# Shaping an antibody against an SMI1/KNR4 family protein

The target is an SMI1/KNR4 family protein from Micromonosporaceae, possibly a single domain of it. The binder is an antibody Fv.

Target sequence: MFDGRFAWLAGARDPRVAYMRPIDARADKALLGAGLPDPFVEFMGRPELSGAVPSCTACWWQWPARPVPSPVGAGARLLRFLNDQQDCLFWYLYLEPDGGHRVLAGGINYDTWAEDGIDETDAAGDLVEVAPDFERFVYRFWVENLAWFEVVGQERDWDDLSPPVQDYLAHYRAAAVGS

Starting antibody: VH: QVQLVQSGAEVKKPGSSVKVSCKASGGKLSSFVLSWVRQAPGQGLEWMGWILAILLQTNYAQKFQGRVIITADESSNTAYMELNSLKSEDTAVYYCAKSDGGLELLDSLRHYKGLDIWGQGTMVTVSS VL: DIVLTQTPLSLPVSLGDQASISCRSSQSHLGIYLSKLLHWYLQKPGQSPKLLIYKVSNRASGVPDRFSGSGSGTDFTLKISRVEAEDLGVYFCSQPSGQGTITFGAGTKLELK

Modelled complex:
Amino acid sequence: MFDGRFAWLAGARDPRVAYMRPIDARADKALLGAGLPDPFVEFMGRPELSGAVPSCTACWWQWPARPVPSPVGAGARLLRFLNDQQDCLFWYLYLEPDGGHRVLAGGINYDTWAEDGIDETDAAGDLVEVAPDFERFVYRFWVENLAWFEVVGQERDWDDLSPPVQDYLAHYRAAAVGS
Amino acid sequence: QVQLVQSGAEVKKPGSSVKVSCKASGGKLSSFVLSWVRQAPGQGLEWMGWILAILLQTNYAQKFQGRVIITADESSNTAYMELNSLKSEDTAVYYCAKSDGGLELLDSLRHYKGLDIWGQGTMVTVSS
Amino acid sequence: DIVLTQTPLSLPVSLGDQASISCRSSQSHLGIYLSKLLHWYLQKPGQSPKLLIYKVSNRASGVPDRFSGSGSGTDFTLKISRVEAEDLGVYFCSQPSGQGTITFGAGTKLELK
Repeated sequence: MFDGRFAWLAGARDPRVAYMRPIDARADKALLGAGLPDPFVEFMGRPELSGAVPSCTACWWQWPARPVPSPVGAGARLLRFLNDQQDCLFWYLYLEPDGGHRVLAGGINYDTWAEDGIDETDAAGDLVEVAPDFERFVYRFWVENLAWFEVVGQERDWDDLSPPVQDYLAHYRAAAVGS
Repeated sequence: QVQLVQSGAEVKKPGSSVKVSCKASGGKLSSFVLSWVRQAPGQGLEWMGWILAILLQTNYAQKFQGRVIITADESSNTAYMELNSLKSEDTAVYYCAKSDGGLELLDSLRHYKGLDIWGQGTMVTVSS
Repeated sequence: DIVLTQTPLSLPVSLGDQASISCRSSQSHLGIYLSKLLHWYLQKPGQSPKLLIYKVSNRASGVPDRFSGSGSGTDFTLKISRVEAEDLGVYFCSQPSGQGTITFGAGTKLELK
């Protein structure tokens, strides 16, 4: 399922859903040099993938020039890849020195954090891990935004939710009943 | 446009329970987060909890944990707040109010526009 | 848990005055994004509260442009450029805390001198 190929994004588009503007970095493979996760490179090079993700807040993908040193974690780097429309929430690859990565979100643009006087305490209070890797982040972002359109925008009953939305929400619904 | 209409005033004895209803119209109850907020006479607003009916999820303020039960009935498009073991300090106007989207699970913090539609309030008087 | 401190608690005005109400959040360094989800409500005498300003500075539908909100970090301000009689009442700020809870300030009563 999560094998770096995003096959789970396959499916019919709903014309009542607002999908994000696609990004395509195929022509700029040297943009970031090396060390980026294979699923991230795959996703950013295929506009049919980035264009298949909905956003109820008009978020937009950004193809950055290069990672910056992270304000948290020795030797780690941040790569900003997704922005809220009002620039009040940003998502980063957190690139670990050993080649691993995680996805963080925060309210500060860290591209110039050292020049802006932001320190590790400020950043640790702002940055939150939201996914263990890029593909799982995209899946969660996709299904939660799709759920917003189906539940809030379209006011669907439970039985009318699309299979991916119903399956995702059933995990939380069953846990609530079990309490 | 969503409207929220609450049940009528109640007079209760200490130790009893009250169940206040909140009927939604112009929108589906399961499609938004519904909060309960109370206001004692001459006092400020006190959030009690919320329900997101599509997930059957509730969240309660610590002060009310164990005494409050918030439920929803999708067939009647009506939410309920039940407060148990009533005391005189529970005398208040009880409001239901909605916000758009869920909270943590549906990335709703980015869409949280506050409590944009309020019910008319239900006076609950607890006296011996 | 967040504490919202409103000042002043009572604000006597004459009609036509400019009014300024402060809300200070105890959340100083954690959840900087969440602090921007600061909302203002007006409760007129005998009425339910009504949403006035959401997310610091956005006016709710039908709210006149004499109302404006501003602020950042932990300090937020609601301003009324020219107070009208319909603006009298109690103003509350609110902010969600982590885990989906909601906190209200104690209120600021806008009243005639």

Numbering is sequential along each chain. Antibody residues are marked VH or VL, and unmarked residues are the target's.

The site includes a helical surface with hydrophobic residues (V151, W158, L169), an acidic loop (E155, D157) and a neighbouring patch around L89, I108 and D126. All structures, and all verdicts on whether binding improves, weakens or holds, come from computation rather than measurement. Each design is compared with the parent sequence, the best so far.

## Design 1

Q: VH E104, in CDR-H3, has no lasting contact with the target. What does VH E104Y do?

A: It is predicted to bind worse and yields no reliable model of the complex. Contacts offer no explanation, and the parent sequence stays.

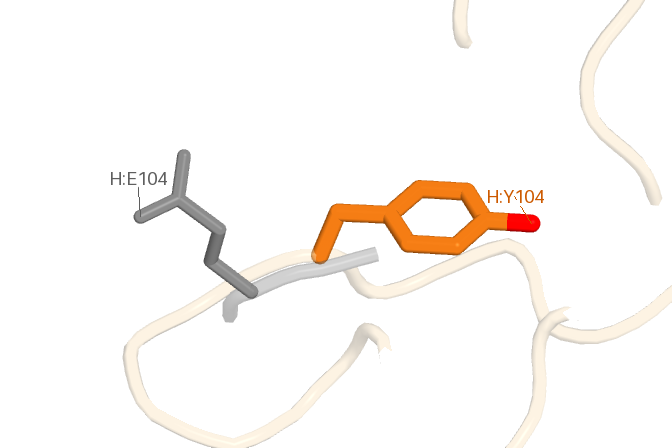
VH E104Y, with no target residue near enough to draw; close-ups show old side chains in gray, new ones in orange and target residues in blue. These views use one predicted model apiece and draw its polar contacts as dashes; the description keeps to bonds found in a majority of the models.

## Design 2

Q: VH S99, in CDR-H3, makes no regular contact, while VL L30 and VL G31, in CDR-L1, graze G125. What follows from VH S99D, VL L30V and VL G31N?

A: A predicted gain, and all three are carried forward. VL N31 hydrogen-bonds to the backbone of D126, while the other two remain peripheral. VL I32 also gains a bond to D126, and VH R110 a salt bridge with E144. Firmer anchoring of CDR-L1 may be the reason, though no mutation is isolated.

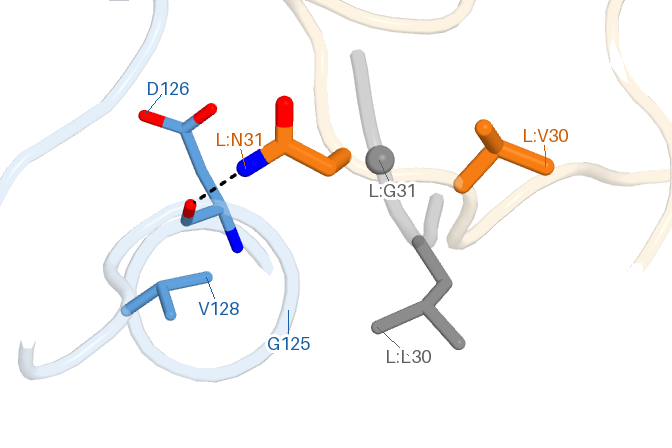
VL G31N and VL L30V with G125, D126 and V128.

## Design 3

Q: VH S31 (CDR-H1) bonds to the V151 backbone, VH L103 (CDR-H3) lies against A147 and V151, and VL K55 (CDR-L2) brushes Q86. How do VH S31Y, VH L103F and VL K55M fare?

A: This design is predicted to bind worse and is dropped. The tyrosine bonds to the R156 backbone instead, the phenylalanine reaches W148 and V152, and the methionine loses touch with the target. The added bulk may not repay the lost bond to V151.

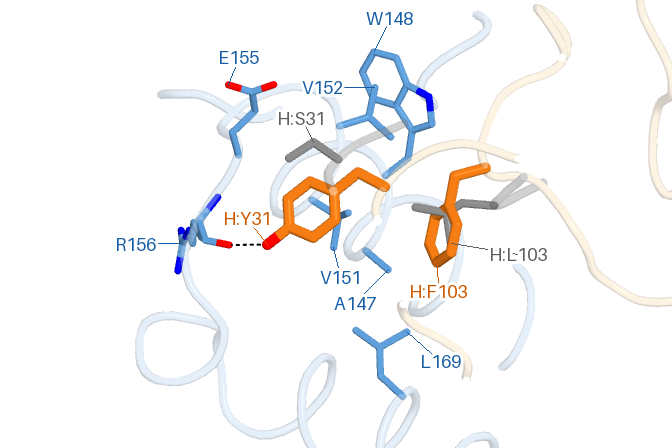
VH S31Y and VH L103F with A147, W148, V151, V152, E155 and R156.

## Design 4

Q: VL H29, in CDR-L1, only skims G125. What comes of VL H29Y?

A: Predicted binding is essentially unchanged, so the parent sequence stays. The tyrosine skims D122 and G125, probably too lightly to matter. The salt bridge from VH R110 to E144 disappears without evident cost.

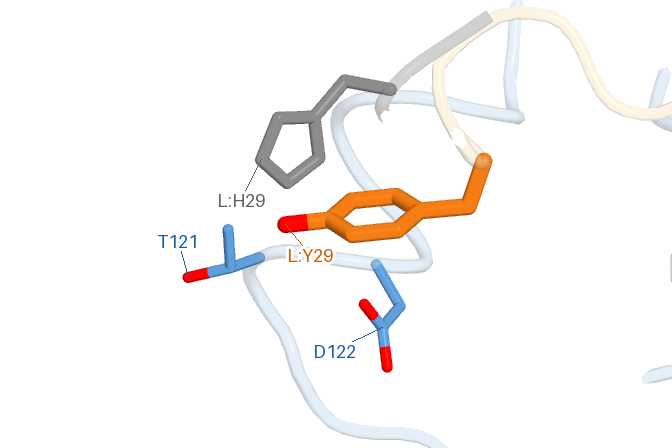
VL H29Y beside T121 and D122.

## Design 5

Q: VH Q57 (CDR-H2) bonds to the Y172 backbone, and VH D107 (CDR-H3) forms a salt bridge with R140. What happens with VH Q57L and VH D107M?

A: The prediction stays about level, and neither is kept. Both polar links go, leaving the leucine grazing Y172 and the methionine against E144. Those links may be dispensable, or offset by a new backbone bond from VH I54 to R173.

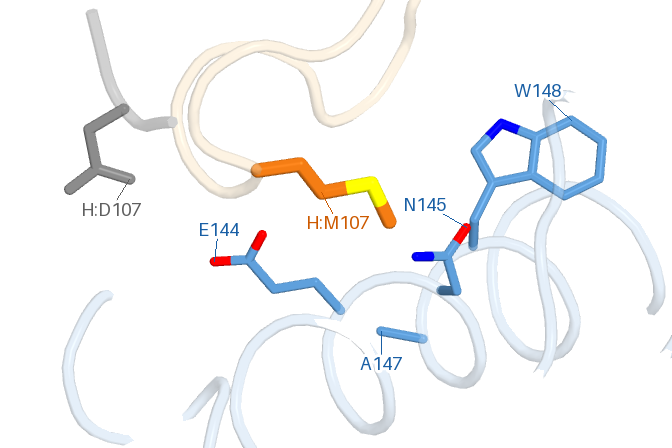
VH D107M with E144, N145, A147 and W148, the old binder overlaid on the new pose.

## Design 6

Q: VL K55 makes only glancing contact with Q86. How does VL K55R compare?

A: It is predicted to bind about as well, and the parent sequence stays. Arginine keeps the charge and hydrogen-bonds to Q86, but VL K36 loses contact with C88. A bond at the rim competes with water and may be worth little.

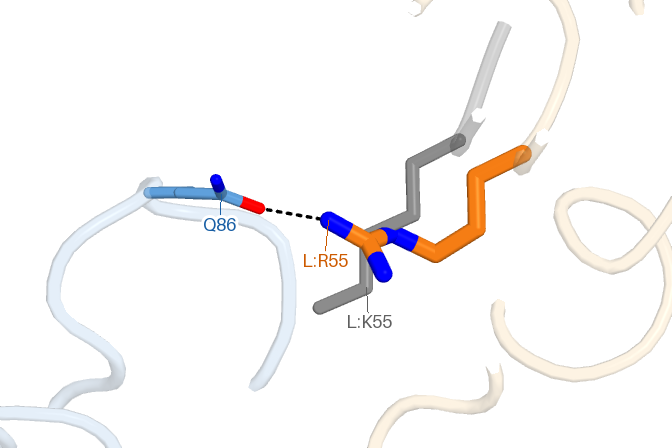
VL K55R beside Q86.

## Design 7

Q: VL I32, in CDR-L1, rests against G107, I108 and D126, and its backbone bonds to D126. What does VL I32E do?

A: It is predicted to bind better and becomes the parent sequence. Glutamate keeps the backbone bond and the contacts with G107 and I108, but no longer rests on D126. The position evidently need not be hydrophobic, though the contacts do not explain the gain.

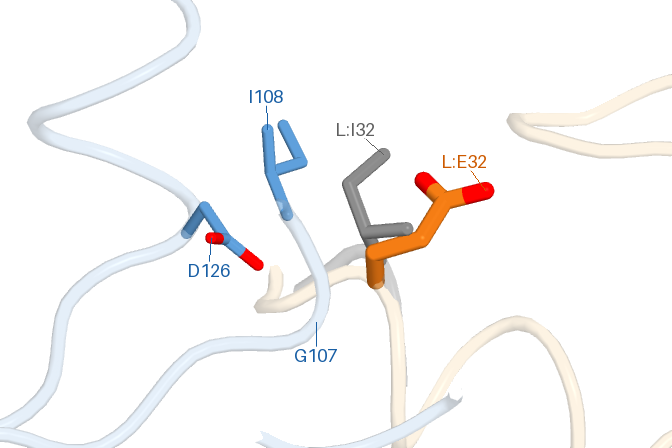
VL I32E with G107, I108 and D126.

## Design 8

Q: VH K28 (CDR-H1) forms a salt bridge with D157 and a backbone bond to E155, while VH L105 (CDR-H3) brushes R140. What about VH K28L with VH L105M?

A: The pair brings a large predicted loss and is dropped. Leucine still touches E155 but makes neither polar link, and methionine finds no lasting partner. Removing a positive charge from beside an acidic loop is the likely cause, although VH L105M may contribute.

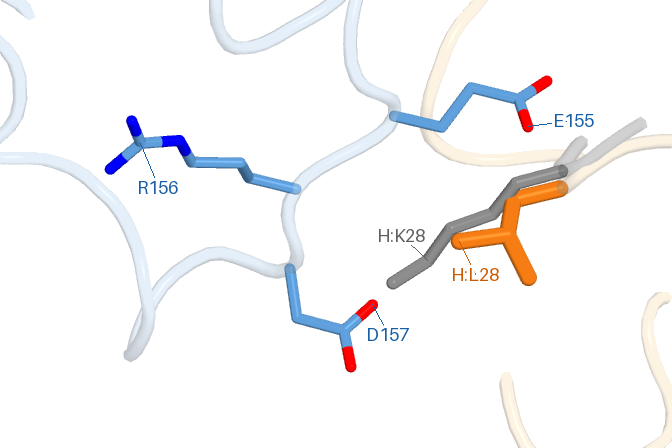
VH K28L with E155, R156 and D157.

## Design 9

Q: VH K28 engages E155 and D157, and VL Y33, in CDR-L1, covers C88 and L89. What follows from VH K28N and VL Y33L?

A: This design is predicted to bind far worse, with no trustworthy pose, and is discarded. Asparagine cannot form a salt bridge, and leucine offers less surface than tyrosine. A second large loss on replacing the lysine points to its charge, though neither design tests it alone.

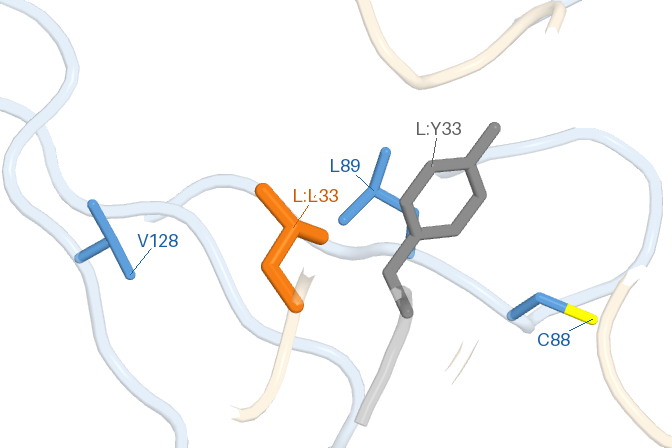
VL Y33L with C88, L89 and V128.

## Design 10

Q: VH L103 touches A147, and VL E32 meets G107 and I108 while its backbone bonds to D126. How do VH L103I and VL E32Y fare?

A: Predicted binding holds roughly steady, so the parent sequence stays. Isoleucine loses A147, while tyrosine keeps the glutamate's contacts and also leans on D126. The effects may cancel, or both may be small.

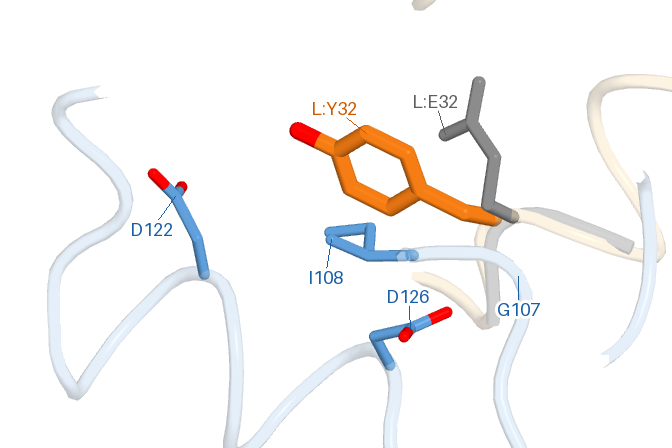
VL E32Y with G107, I108, D122 and D126.

## Design 11

Q: VH L55, in CDR-H2, sits against L169. What is the effect of VH L55F?

A: A large predicted loss, with no dependable model of the complex, rules it out. Both side chains are hydrophobic, so shape is the likely issue: a larger, rigid ring may not fit where leucine meets the helix.

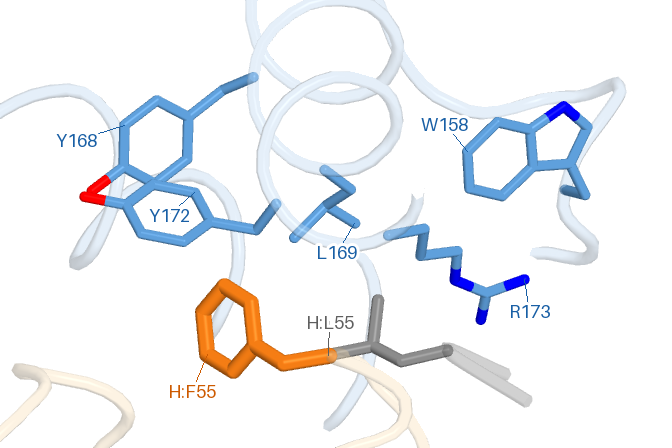
VH L55F among W158, Y168, L169, Y172 and R173.

## Design 12

Q: VH S31 bonds to the V151 backbone and touches E155. VL N31 shares a backbone bond with G125 and touches D126 and V128. What do VH S31E and VL N31P do?

A: They are predicted to bind far worse, give no credible pose and are dropped. Glutamate would bring negative charge beside E155, while proline lacks a backbone NH and could distort CDR-L1. Either might be responsible.

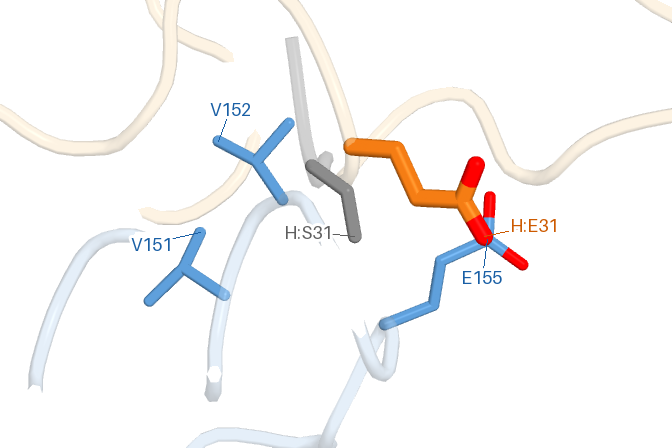
VH S31E with V151, V152 and E155, the variant overlaid on the earlier design's pose.

## Design 13

Q: VH L106 (CDR-H3) lies against E144, and VL G98 (CDR-L3) has no regular target contact. What comes of VH L106P and VL G98S?

A: The result is a predicted gain, and both join the parent sequence. Proline rests on Y172, while serine stays clear of the target. VH G101 and VH L103 now engage W148, and the VH D107 backbone bonds to R140. Proline may hold CDR-H3 in a better-fitting shape, but serine could help indirectly.

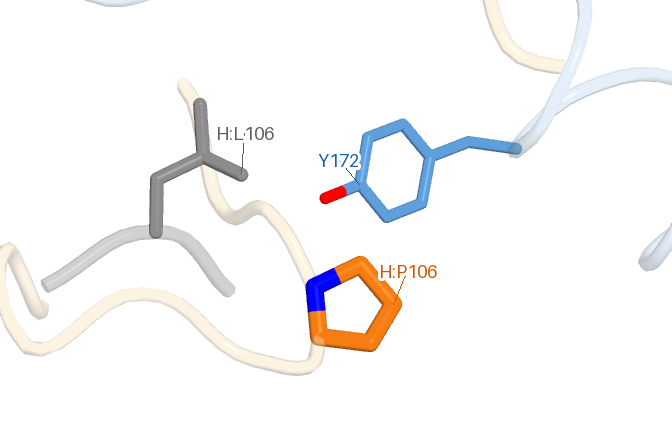
VH L106P beside Y172, the old binder overlaid on the new pose.

## Design 14

Q: VH L109, in CDR-H3, sits against L89, and VL E32 contacts G107, I108 and D126. How do VH L109R and VL E32S compare?

A: They are predicted to bind worse and are not kept. Arginine only grazes L89, and serine loses G107 while still bonding to D126. CDR-H3 also loses hydrogen bonds to R140, N145 and Y172. Trading a hydrophobic contact for a charge may unsettle this loop.

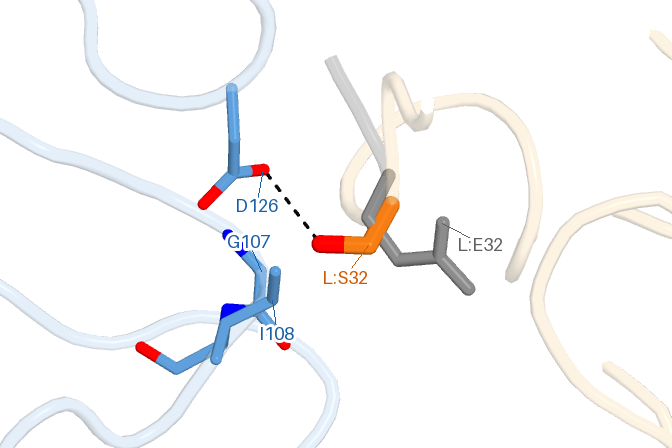
VL E32S with G107, I108 and D126.

## Design 15

Q: VH R110 (CDR-H3) bonds to N145, VL V30 skims G125, and VL Y33 covers C88 and L89. What happens with VH R110L, VL V30L and VL Y33I?

A: The trio gives a predicted loss and is dropped. VH L110 touches C56 and E144, VL L30 has no lasting contact, and VL I33 meets L89, A105 and G106. The new packing may not make up for losing the N145 bond, the salt bridge from VH D107 to R140 and the contact of VH L103 with W148.

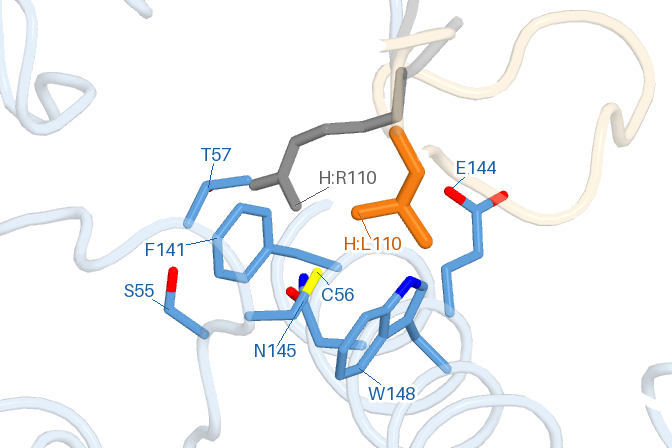
VH R110L with C56, T57, F141, E144, N145 and W148.

## Design 16

Q: VH D107 bonds to R140 and Y172 but lies near the similarly charged E144. VH L109 touches L89, and VL E32 meets G107, I108 and D126. What do VH D107T, VH L109R and VL E32S do together?

A: Predicted binding is about the same, so the parent sequence stays. Threonine nestles against V130, F137, R140 and F141 and bonds to W91 and E144. Arginine makes only light contacts, and serine bonds to G107 and D126. Since only VH D107T separates this from design 14, it appears to offset that loss, perhaps through better packing and less repulsion from E144.

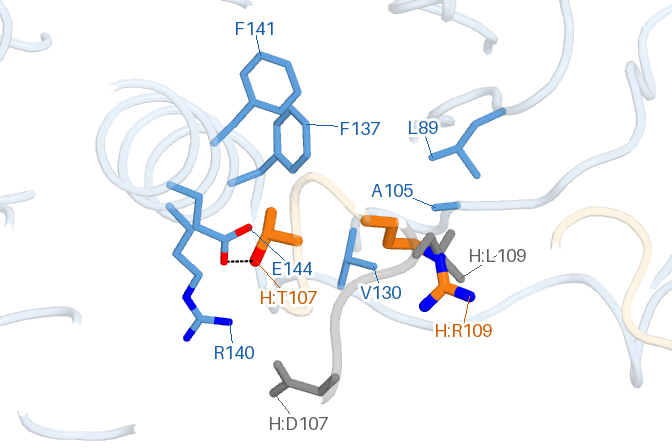
VH D107T and VH L109R with L89, V130, F137, R140, F141 and E144, the old binder overlaid on the new pose.

## The resulting antibody

Design 13 is the best overall, with a confidently modelled interface, and is predicted to bind far better than the start. It carries VH S99D and VH L106P, with VL L30V, VL G31N, VL I32E and VL G98S.

Final antibody: VH: QVQLVQSGAEVKKPGSSVKVSCKASGGKLSSFVLSWVRQAPGQGLEWMGWILAILLQTNYAQKFQGRVIITADESSNTAYMELNSLKSEDTAVYYCAKDDGGLELPDSLRHYKGLDIWGQGTMVTVSS VL: DIVLTQTPLSLPVSLGDQASISCRSSQSHVNEYLSKLLHWYLQKPGQSPKLLIYKVSNRASGVPDRFSGSGSGTDFTLKISRVEAEDLGVYFCSQPSSQGTITFGAGTKLELK

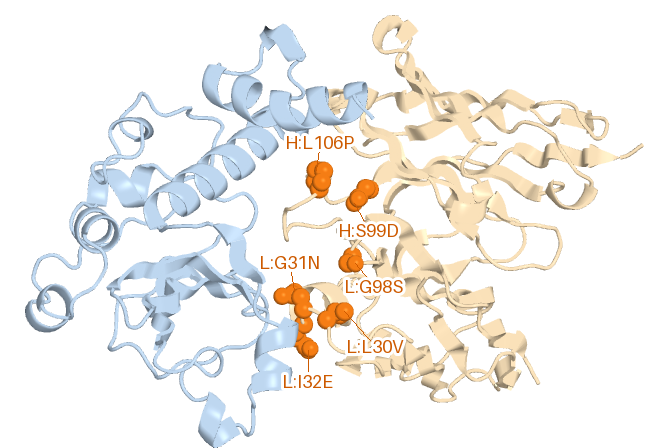
The final complex, with the target in pale blue, the binder in pale orange and side chains that differ from the start as orange spheres.

## What does this target want from a binder?

At the acidic loop, the predictions favor a positive side chain at VH 28, facing D157, and a small hydrogen-bond donor at VH 31. Along the helices they favor leucine at VH 55 against L169, and a CDR-H3 that meets W148 and Y172 through VH L103 and VH P106. VH 107 can be aspartate paired with R140, though threonine looks promising.

On the neighbouring patch, they favor VH L109 and VL Y33 over L89, and VL N31 bonding to G125 and D126. VL 32 does better with glutamate than isoleucine, and may also accept tyrosine.

The clearest thing to avoid is phenylalanine at VH 55. Uncharged residues at VH 28, tyrosine or glutamate at VH 31 and proline at VL 31 also look risky, though each was tried only alongside other mutations. Extra rim contacts at VL 29 or VL 55 bring no predicted benefit.